Scientist: The target is a TerB family tellurite resistance protein from Clostridium, possibly just one domain of it.

Target sequence: MNIREILKTEDSKLNFLRGLIRLSKIDGNVSDEEKLFFSQTAVQLEMKEESISLLENCWLSDEKIEVEFKTKRESLFFIQQAVQLCAMDGVYHDNEIKEIKLLGNELGLLESSIEKIEIWVEDGLKWQALGEHLLDIEA

Starting design, a 66-residue minibinder: SSEKTIAFLISFRLQIPLDDLEDALEAKVRSGEITPEEAQREYDEARRAADAIMPVVKAKLRASQQ

Backbone model:
Amino acid sequence: MNIREILKTEDSKLNFLRGLIRLSKIDGNVSDEEKLFFSQTAVQLEMKEESISLLENCWLSDEKIEVEFKTKRESLFFIQQAVQLCAMDGVYHDNEIKEIKLLGNELGLLESSIEKIEIWVEDGLKWQALGEHLLDIEA
Amino acid sequence: SSEKTIAFLISFRLQIPLDDLEDALEAKVRSGEITPEEAQREYDEARRAADAIMPVVKAKLRASQQ
Repeated sequence: MNIREILKTEDSKLNFLRGLIRLSKIDGNVSDEEKLFFSQTAVQLEMKEESISLLENCWLSDEKIEVEFKTKRESLFFIQQAVQLCAMDGVYHDNEIKEIKLLGNELGLLESSIEKIEIWVEDGLKWQALGEHLLDIEA
Repeated sequence: SSEKTIAFLISFRLQIPLDDLEDALEAKVRSGEITPEEAQREYDEARRAADAIMPVVKAKLRASQQ
């Protein structure tokens, strides 16, 4: 997988980060620390300053954040990363599941494709958690 | 939560330079500057360095689950 090859354009980078910000807002406002890390990520993706400035609207506005991608590959990549973000602490809440399904449907993805991605990501997280647990016991 | 989002963004950002390194190494192999075995060793070393960061990030995330 190559992030730069998948997120080739300013629009794809911007929509990707907008979608992640939408998910981070489920629990409330985006913290100043989160804003910094989103901005640093945008810089590392080599986004233009105009595009980075547009991200500020995502945490300043209460309006629905809409996202779109030109390719199915980008949409699937976004959903995979979105599920990873939501599930990585071991708790994948109903509100997050609902929002990811809304995003997947808005992107034109089949429900079965979203569910397969969810299963795949959760299985990977369980495998990582098992490995970390084993290392903690033996350390 | 803020800790979950930050941990995710750190993990995501660590992958970007590894992708760049892989592309650069593939170009060097294609040109004959290095062998595929040399490229693999350099990539694996960089991967190990990046992976050393993730246990600290994950431990911080687990602490935030309380």

How does the binder sit?

Colleague: It lays its first helix against the target. Binder F8, L9 and F12 meet a largely hydrophobic surface that includes target L20, F37, F38, L45 and L85. Around them, binder K4, R13 and D20 make polar contacts. All the structures and outcomes here are computational estimates, not measurements.

Scientist: Is the first candidate, R13L+D23S, predicted to be the better binder?

Colleague: No, predicted worse. Binder R13 hydrogen-bonds to target Q40 and Q44, whereas leucine only rests against target T41 and Q44. S23 also drops the hydrogen bond to target N2. Losing these polar links probably hurts, though the two substitutions can't be separated. The start remains the working design.

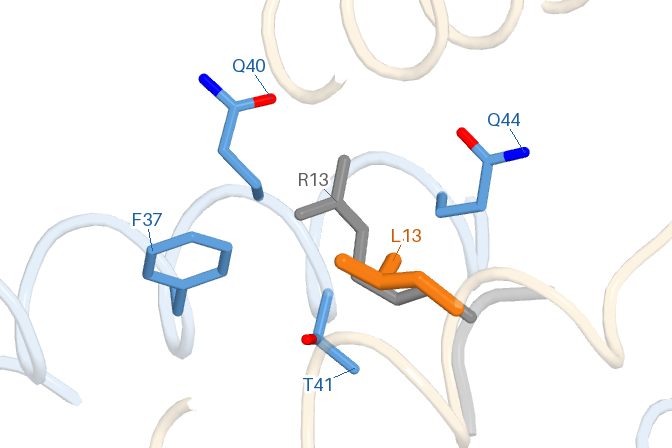
R13L beside target F37, Q40, T41 and Q44, with the old side chain gray, the new one orange and target residues blue. Throughout, dashed lines are the polar contacts of just the one model drawn; some don't hold up in repeat predictions, and the text doesn't count them.

Scientist: Is L9Q+I10M predicted to bind more strongly?

Colleague: No, it appears to bind far more weakly, and no reliable pose emerges. In the working design both residues lie against target F37, and L9 also meets F38. A polar glutamine plausibly suits those aromatic rings poorly, but I10M may contribute.

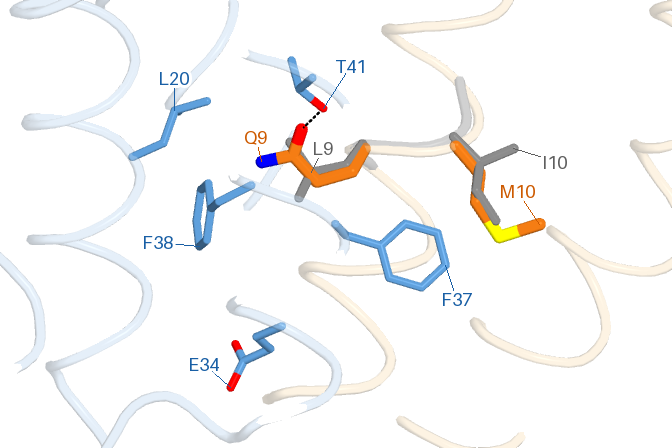
L9Q+I10M with target L20, E34, F37, F38 and T41.

Scientist: Does Q65H favour or disfavour predicted binding?

Colleague: It does neither. Binder Q65, on the second helix, has no stable contact, while histidine hydrogen-bonds to target E33. The extra bond brings no evident benefit, so Q65 stays.

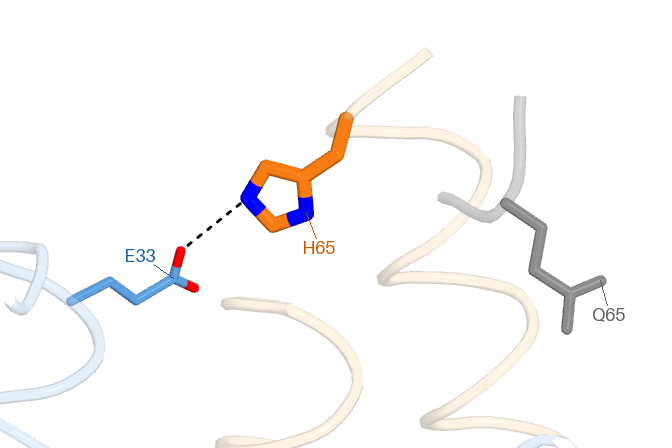
Q65H near target E33, with the old binder superimposed on the new pose.

Scientist: What's K4M+R13T likely to do to predicted binding?

Colleague: Likely diminish it. Binder K4 forms salt bridges with target D89 and E96 and hydrogen-bonds to the backbone of C86. Uncharged methionine keeps only a contact with D89. Threonine at 13 loses the hydrogen bonds to target Q40 and Q44, so either substitution could be responsible.

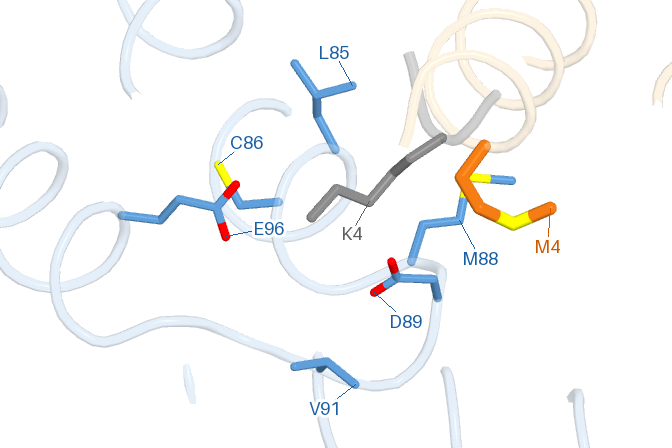
K4M with target L85, C86, M88, D89, V91 and E96.

Scientist: Does I16L+E22D push the computed affinity up or down?

Colleague: Up, and this becomes the working design. L16 keeps isoleucine's contacts with target I3, Q44 and L45 and adds R4. Position 22 has no lasting contact either way. Leucine's different branching may fit better, although it isn't tested alone.

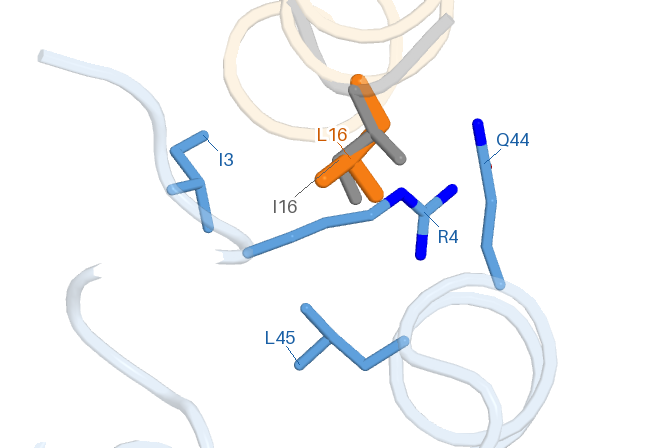
I16L among target I3, R4, Q44 and L45.

Scientist: What does L9N+F12Y do to predicted affinity?

Colleague: Reduces it sharply, leaving no trustworthy pose. Binder L9 normally lies on target F37 and F38, and F12 against I3, F16, T41 and L45. Both substitutions bring polar groups to mostly nonpolar surroundings, which could mean shedding water without gaining a hydrogen-bond partner.

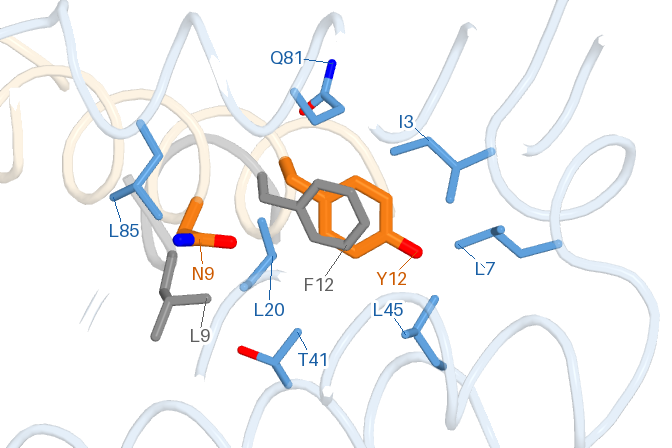
L9N+F12Y superimposed on the earlier design's pose, with target I3, L7, L20, T41, L45, Q81 and L85.

Scientist: Is D23P predicted to make a better binder?

Colleague: No, predicted comparable, so D23 stays. Proline gives up the hydrogen bond to target N2, but also removes a negative charge near target E5, and binder D19 gains a backbone hydrogen bond to N2. These effects may cancel, or the position may matter little.

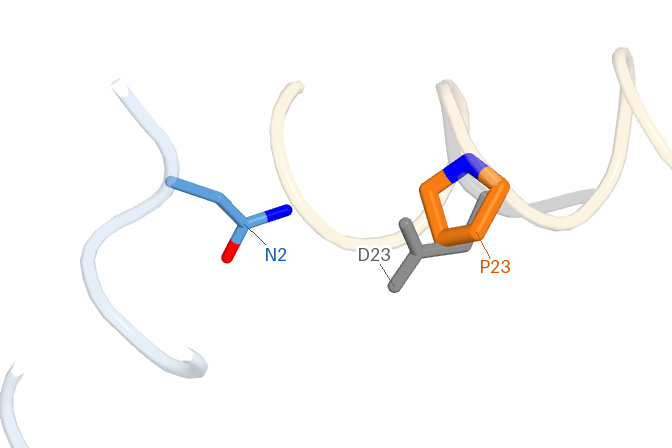
D23P beside target N2.

Scientist: Is the S2A candidate predicted to bind more strongly?

Colleague: No, it appears comparable and isn't kept. Alanine still touches target E34 but loses serine's hydrogen bonds to S31 and E34. Those bonds seem dispensable, perhaps because water can replace them.

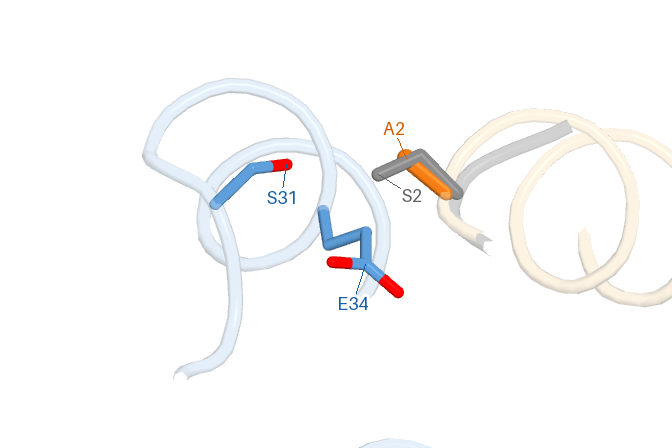
S2A with target S31 and E34.

Scientist: Comment on whether P17S favours binding in the model.

Colleague: It favours binding, and joins the working design. Proline only grazes target Q44, whereas serine hydrogen-bonds to it. Binder T5 also gains contact with target S24, and binder K58 with target M88. The new bond may explain the gain, as may removing a proline from a helix.

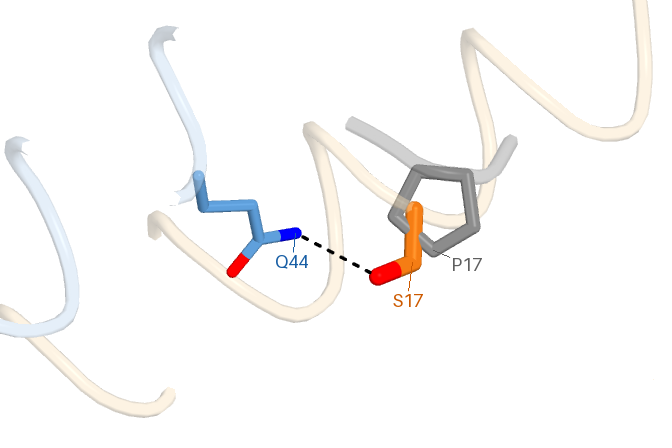
P17S beside target Q44.

Scientist: What's V29A+K60E expected to do to binding?

Colleague: Likely nothing. Neither binder position makes a steady contact with the target before or after, which fits the lack of effect. The working design is unchanged.

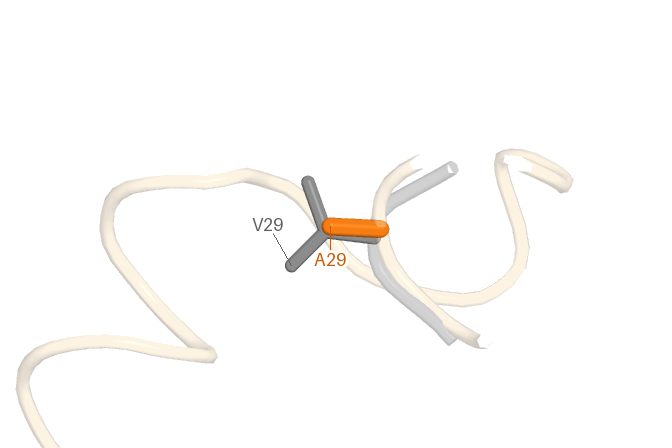
V29A, with no target residue close enough to be drawn.

Scientist: Which way does F12Y+L61Y push the predicted affinity?

Colleague: Down. Y12 retains phenylalanine's contacts and adds target Q81, while position 61 trades target D89 for A129. The tyrosine hydroxyl may be unwelcome among the hydrophobic neighbours of position 12, but L61Y could share the blame. This candidate does hold a pose, hinting that L9N matters in the earlier collapse.

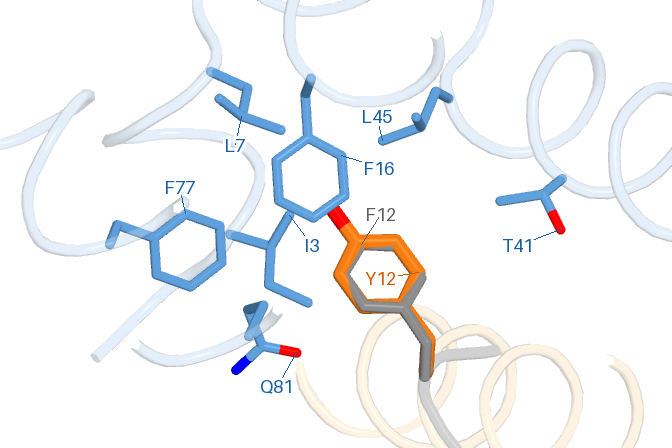
F12Y with target I3, L7, F16, T41, L45, F77 and Q81.

Scientist: What does I6L+F8D do to computed affinity?

Colleague: Reduces it greatly. L6 touches the same target residues as isoleucine: E33, E34 and F37. Binder F8 spans target L20, Q81, Q84, L85 and M88, and aspartate reaches only L85. Replacing a large ring with a small, charged side chain is the likelier cause.

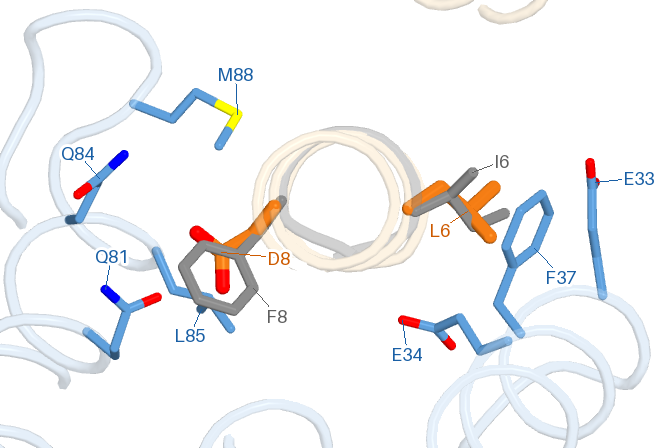
I6L+F8D with target E33, E34, F37, Q81, Q84, L85 and M88.

Scientist: Is K4E+I6R predicted to be the better binder?

Colleague: No, predicted worse. R6 keeps isoleucine's contacts and adds a salt bridge to target E33. E4, however, loses lysine's salt bridges and backbone bond, and puts a negative charge beside target D89. That reversal probably outweighs anything the arginine offers.

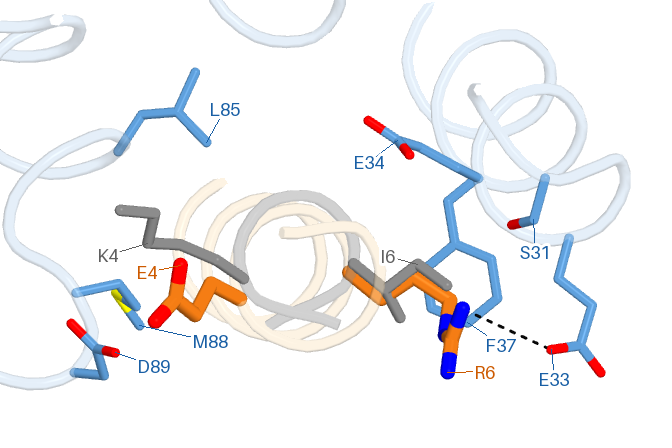
K4E+I6R with target S31, E33, E34, F37, L85, M88 and D89.

Scientist: Is F8L+S17I predicted to bind more strongly?

Colleague: No, it appears to bind more weakly. Leucine keeps most of the ring's contacts but loses target Q81, and isoleucine cannot make serine's hydrogen bond to target Q44. Either loss could account for the drop.

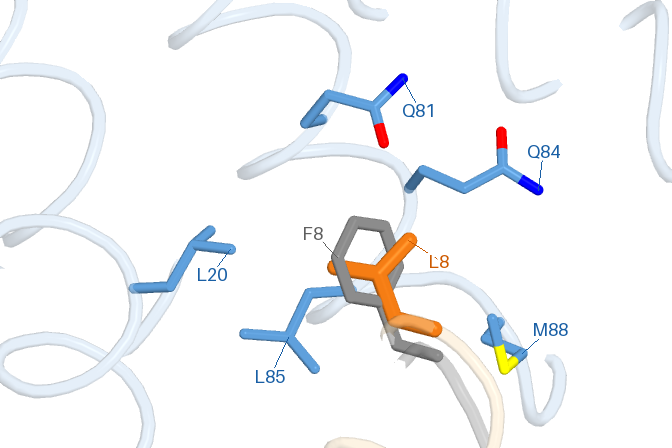
F8L with target L20, Q81, Q84, L85 and M88.

Scientist: Does T5F+F12M favour or disfavour modelled binding?

Colleague: It disfavours binding. F5 adds contacts with target L20 and L85 but loses threonine's hydrogen bond to E34. Meanwhile binder F8 loses target Q84 and M88, suggesting that the new ring crowds it. M12 touches the same residues as F12, though a flexible chain may fill that space less well.

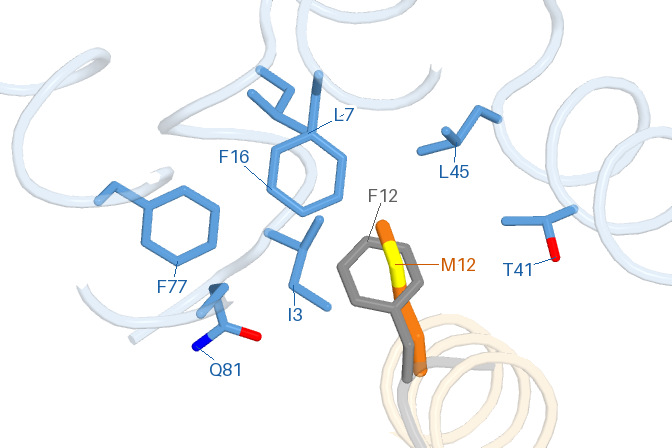
F12M with target I3, L7, F16, T41, L45, F77 and Q81.

Scientist: What's the likely effect of K58L on predicted binding?

Colleague: Likely none, so K58 stays. Lysine rests against target M88, while leucine only brushes M88 and E132. Binder A7 picks up contact with M88, which may compensate.

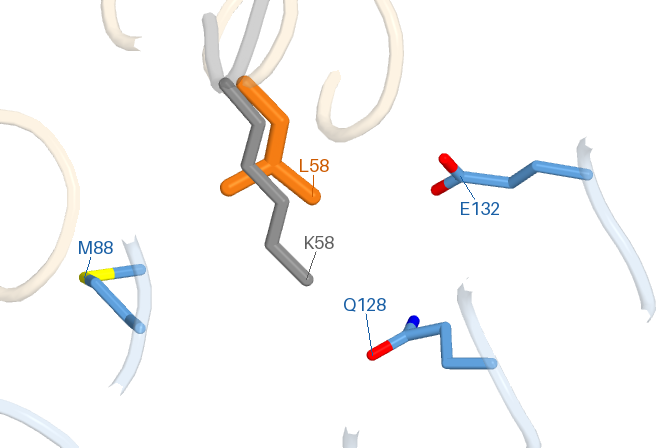
K58L near target M88, Q128 and E132.

Scientist: Does K28R+P55E move the expected affinity up or down?

Colleague: Up, making this the working design. The contacts don't explain it. Position 28 has no stable contact with the target, and E55 sits near the like charge of target E132, which proline scarcely touches. Removing a proline might steady the second helix, but that is conjecture.

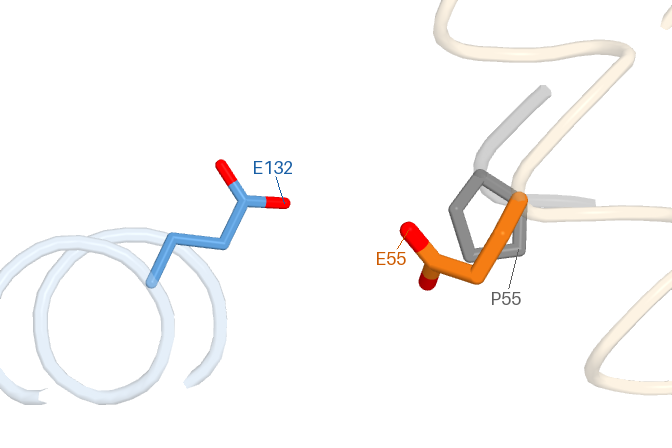
P55E near target E132.

Scientist: What does K4F+F8L do to predicted affinity?

Colleague: Reduces it severely. F4 touches only target C86, losing the backbone hydrogen bond and both salt bridges, to D89 and E96. L8 keeps just target L20 and L85. Two neighbouring anchors appear to weaken together, and neither substitution is kept.

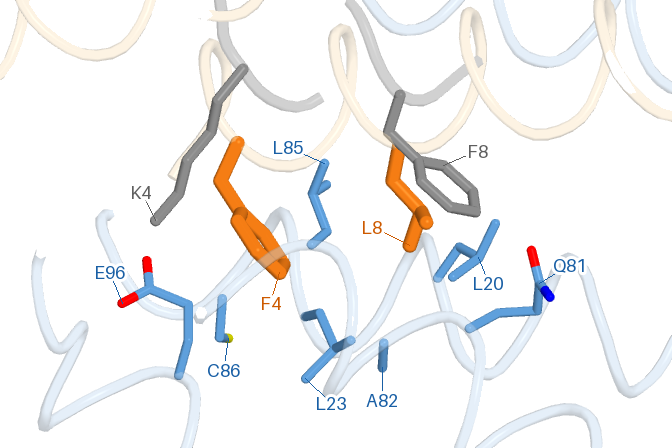
K4F+F8L with target L20, L23, Q81, A82, L85, C86 and E96.

Scientist: Which design comes out best overall?

Colleague: The one carrying I16L+P17S+E22D+K28R+P55E. It is predicted to bind far better than the start, with a confidently modelled interface.

Final sequence: SSEKTIAFLISFRLQLSLDDLDDALEARVRSGEITPEEAQREYDEARRAADAIMEVVKAKLRASQQ

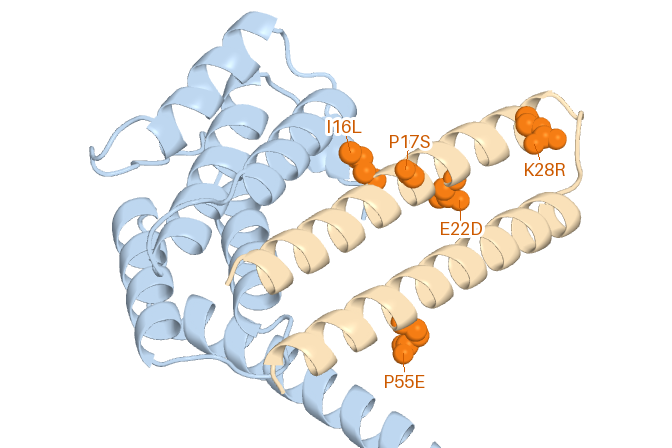
The final complex, with the target pale blue, the binder pale orange and side chains that differ from the start as orange spheres.

Scientist: So what does this target want from a binder?

Colleague: The predictions favour a first helix with a hydrophobic centre. That means phenylalanine at binder 8 against target L20, L85 and M88, leucine at 9 on target F37 and F38, phenylalanine at 12 by target I3, F16 and L45, and leucine at 16 beside target I3 and R4.

Around that centre they favour matched polar groups: lysine at binder 4 for target D89 and E96, and arginine at 13 and serine at 17 for target Q44. The second helix adds contacts near target M88, D89 and E132, but the single substitutions at binder 58 and 65 change little, as do those at 2 and 23.

Most substitutions come in pairs, so individual roles are largely inferred. Still, the predictions favour avoiding polar or charged groups at binder 8, 9 and 12, smaller side chains at 8, extra bulk at 5, and loss of the positive, hydrogen-bonding side chains at 4 and 13.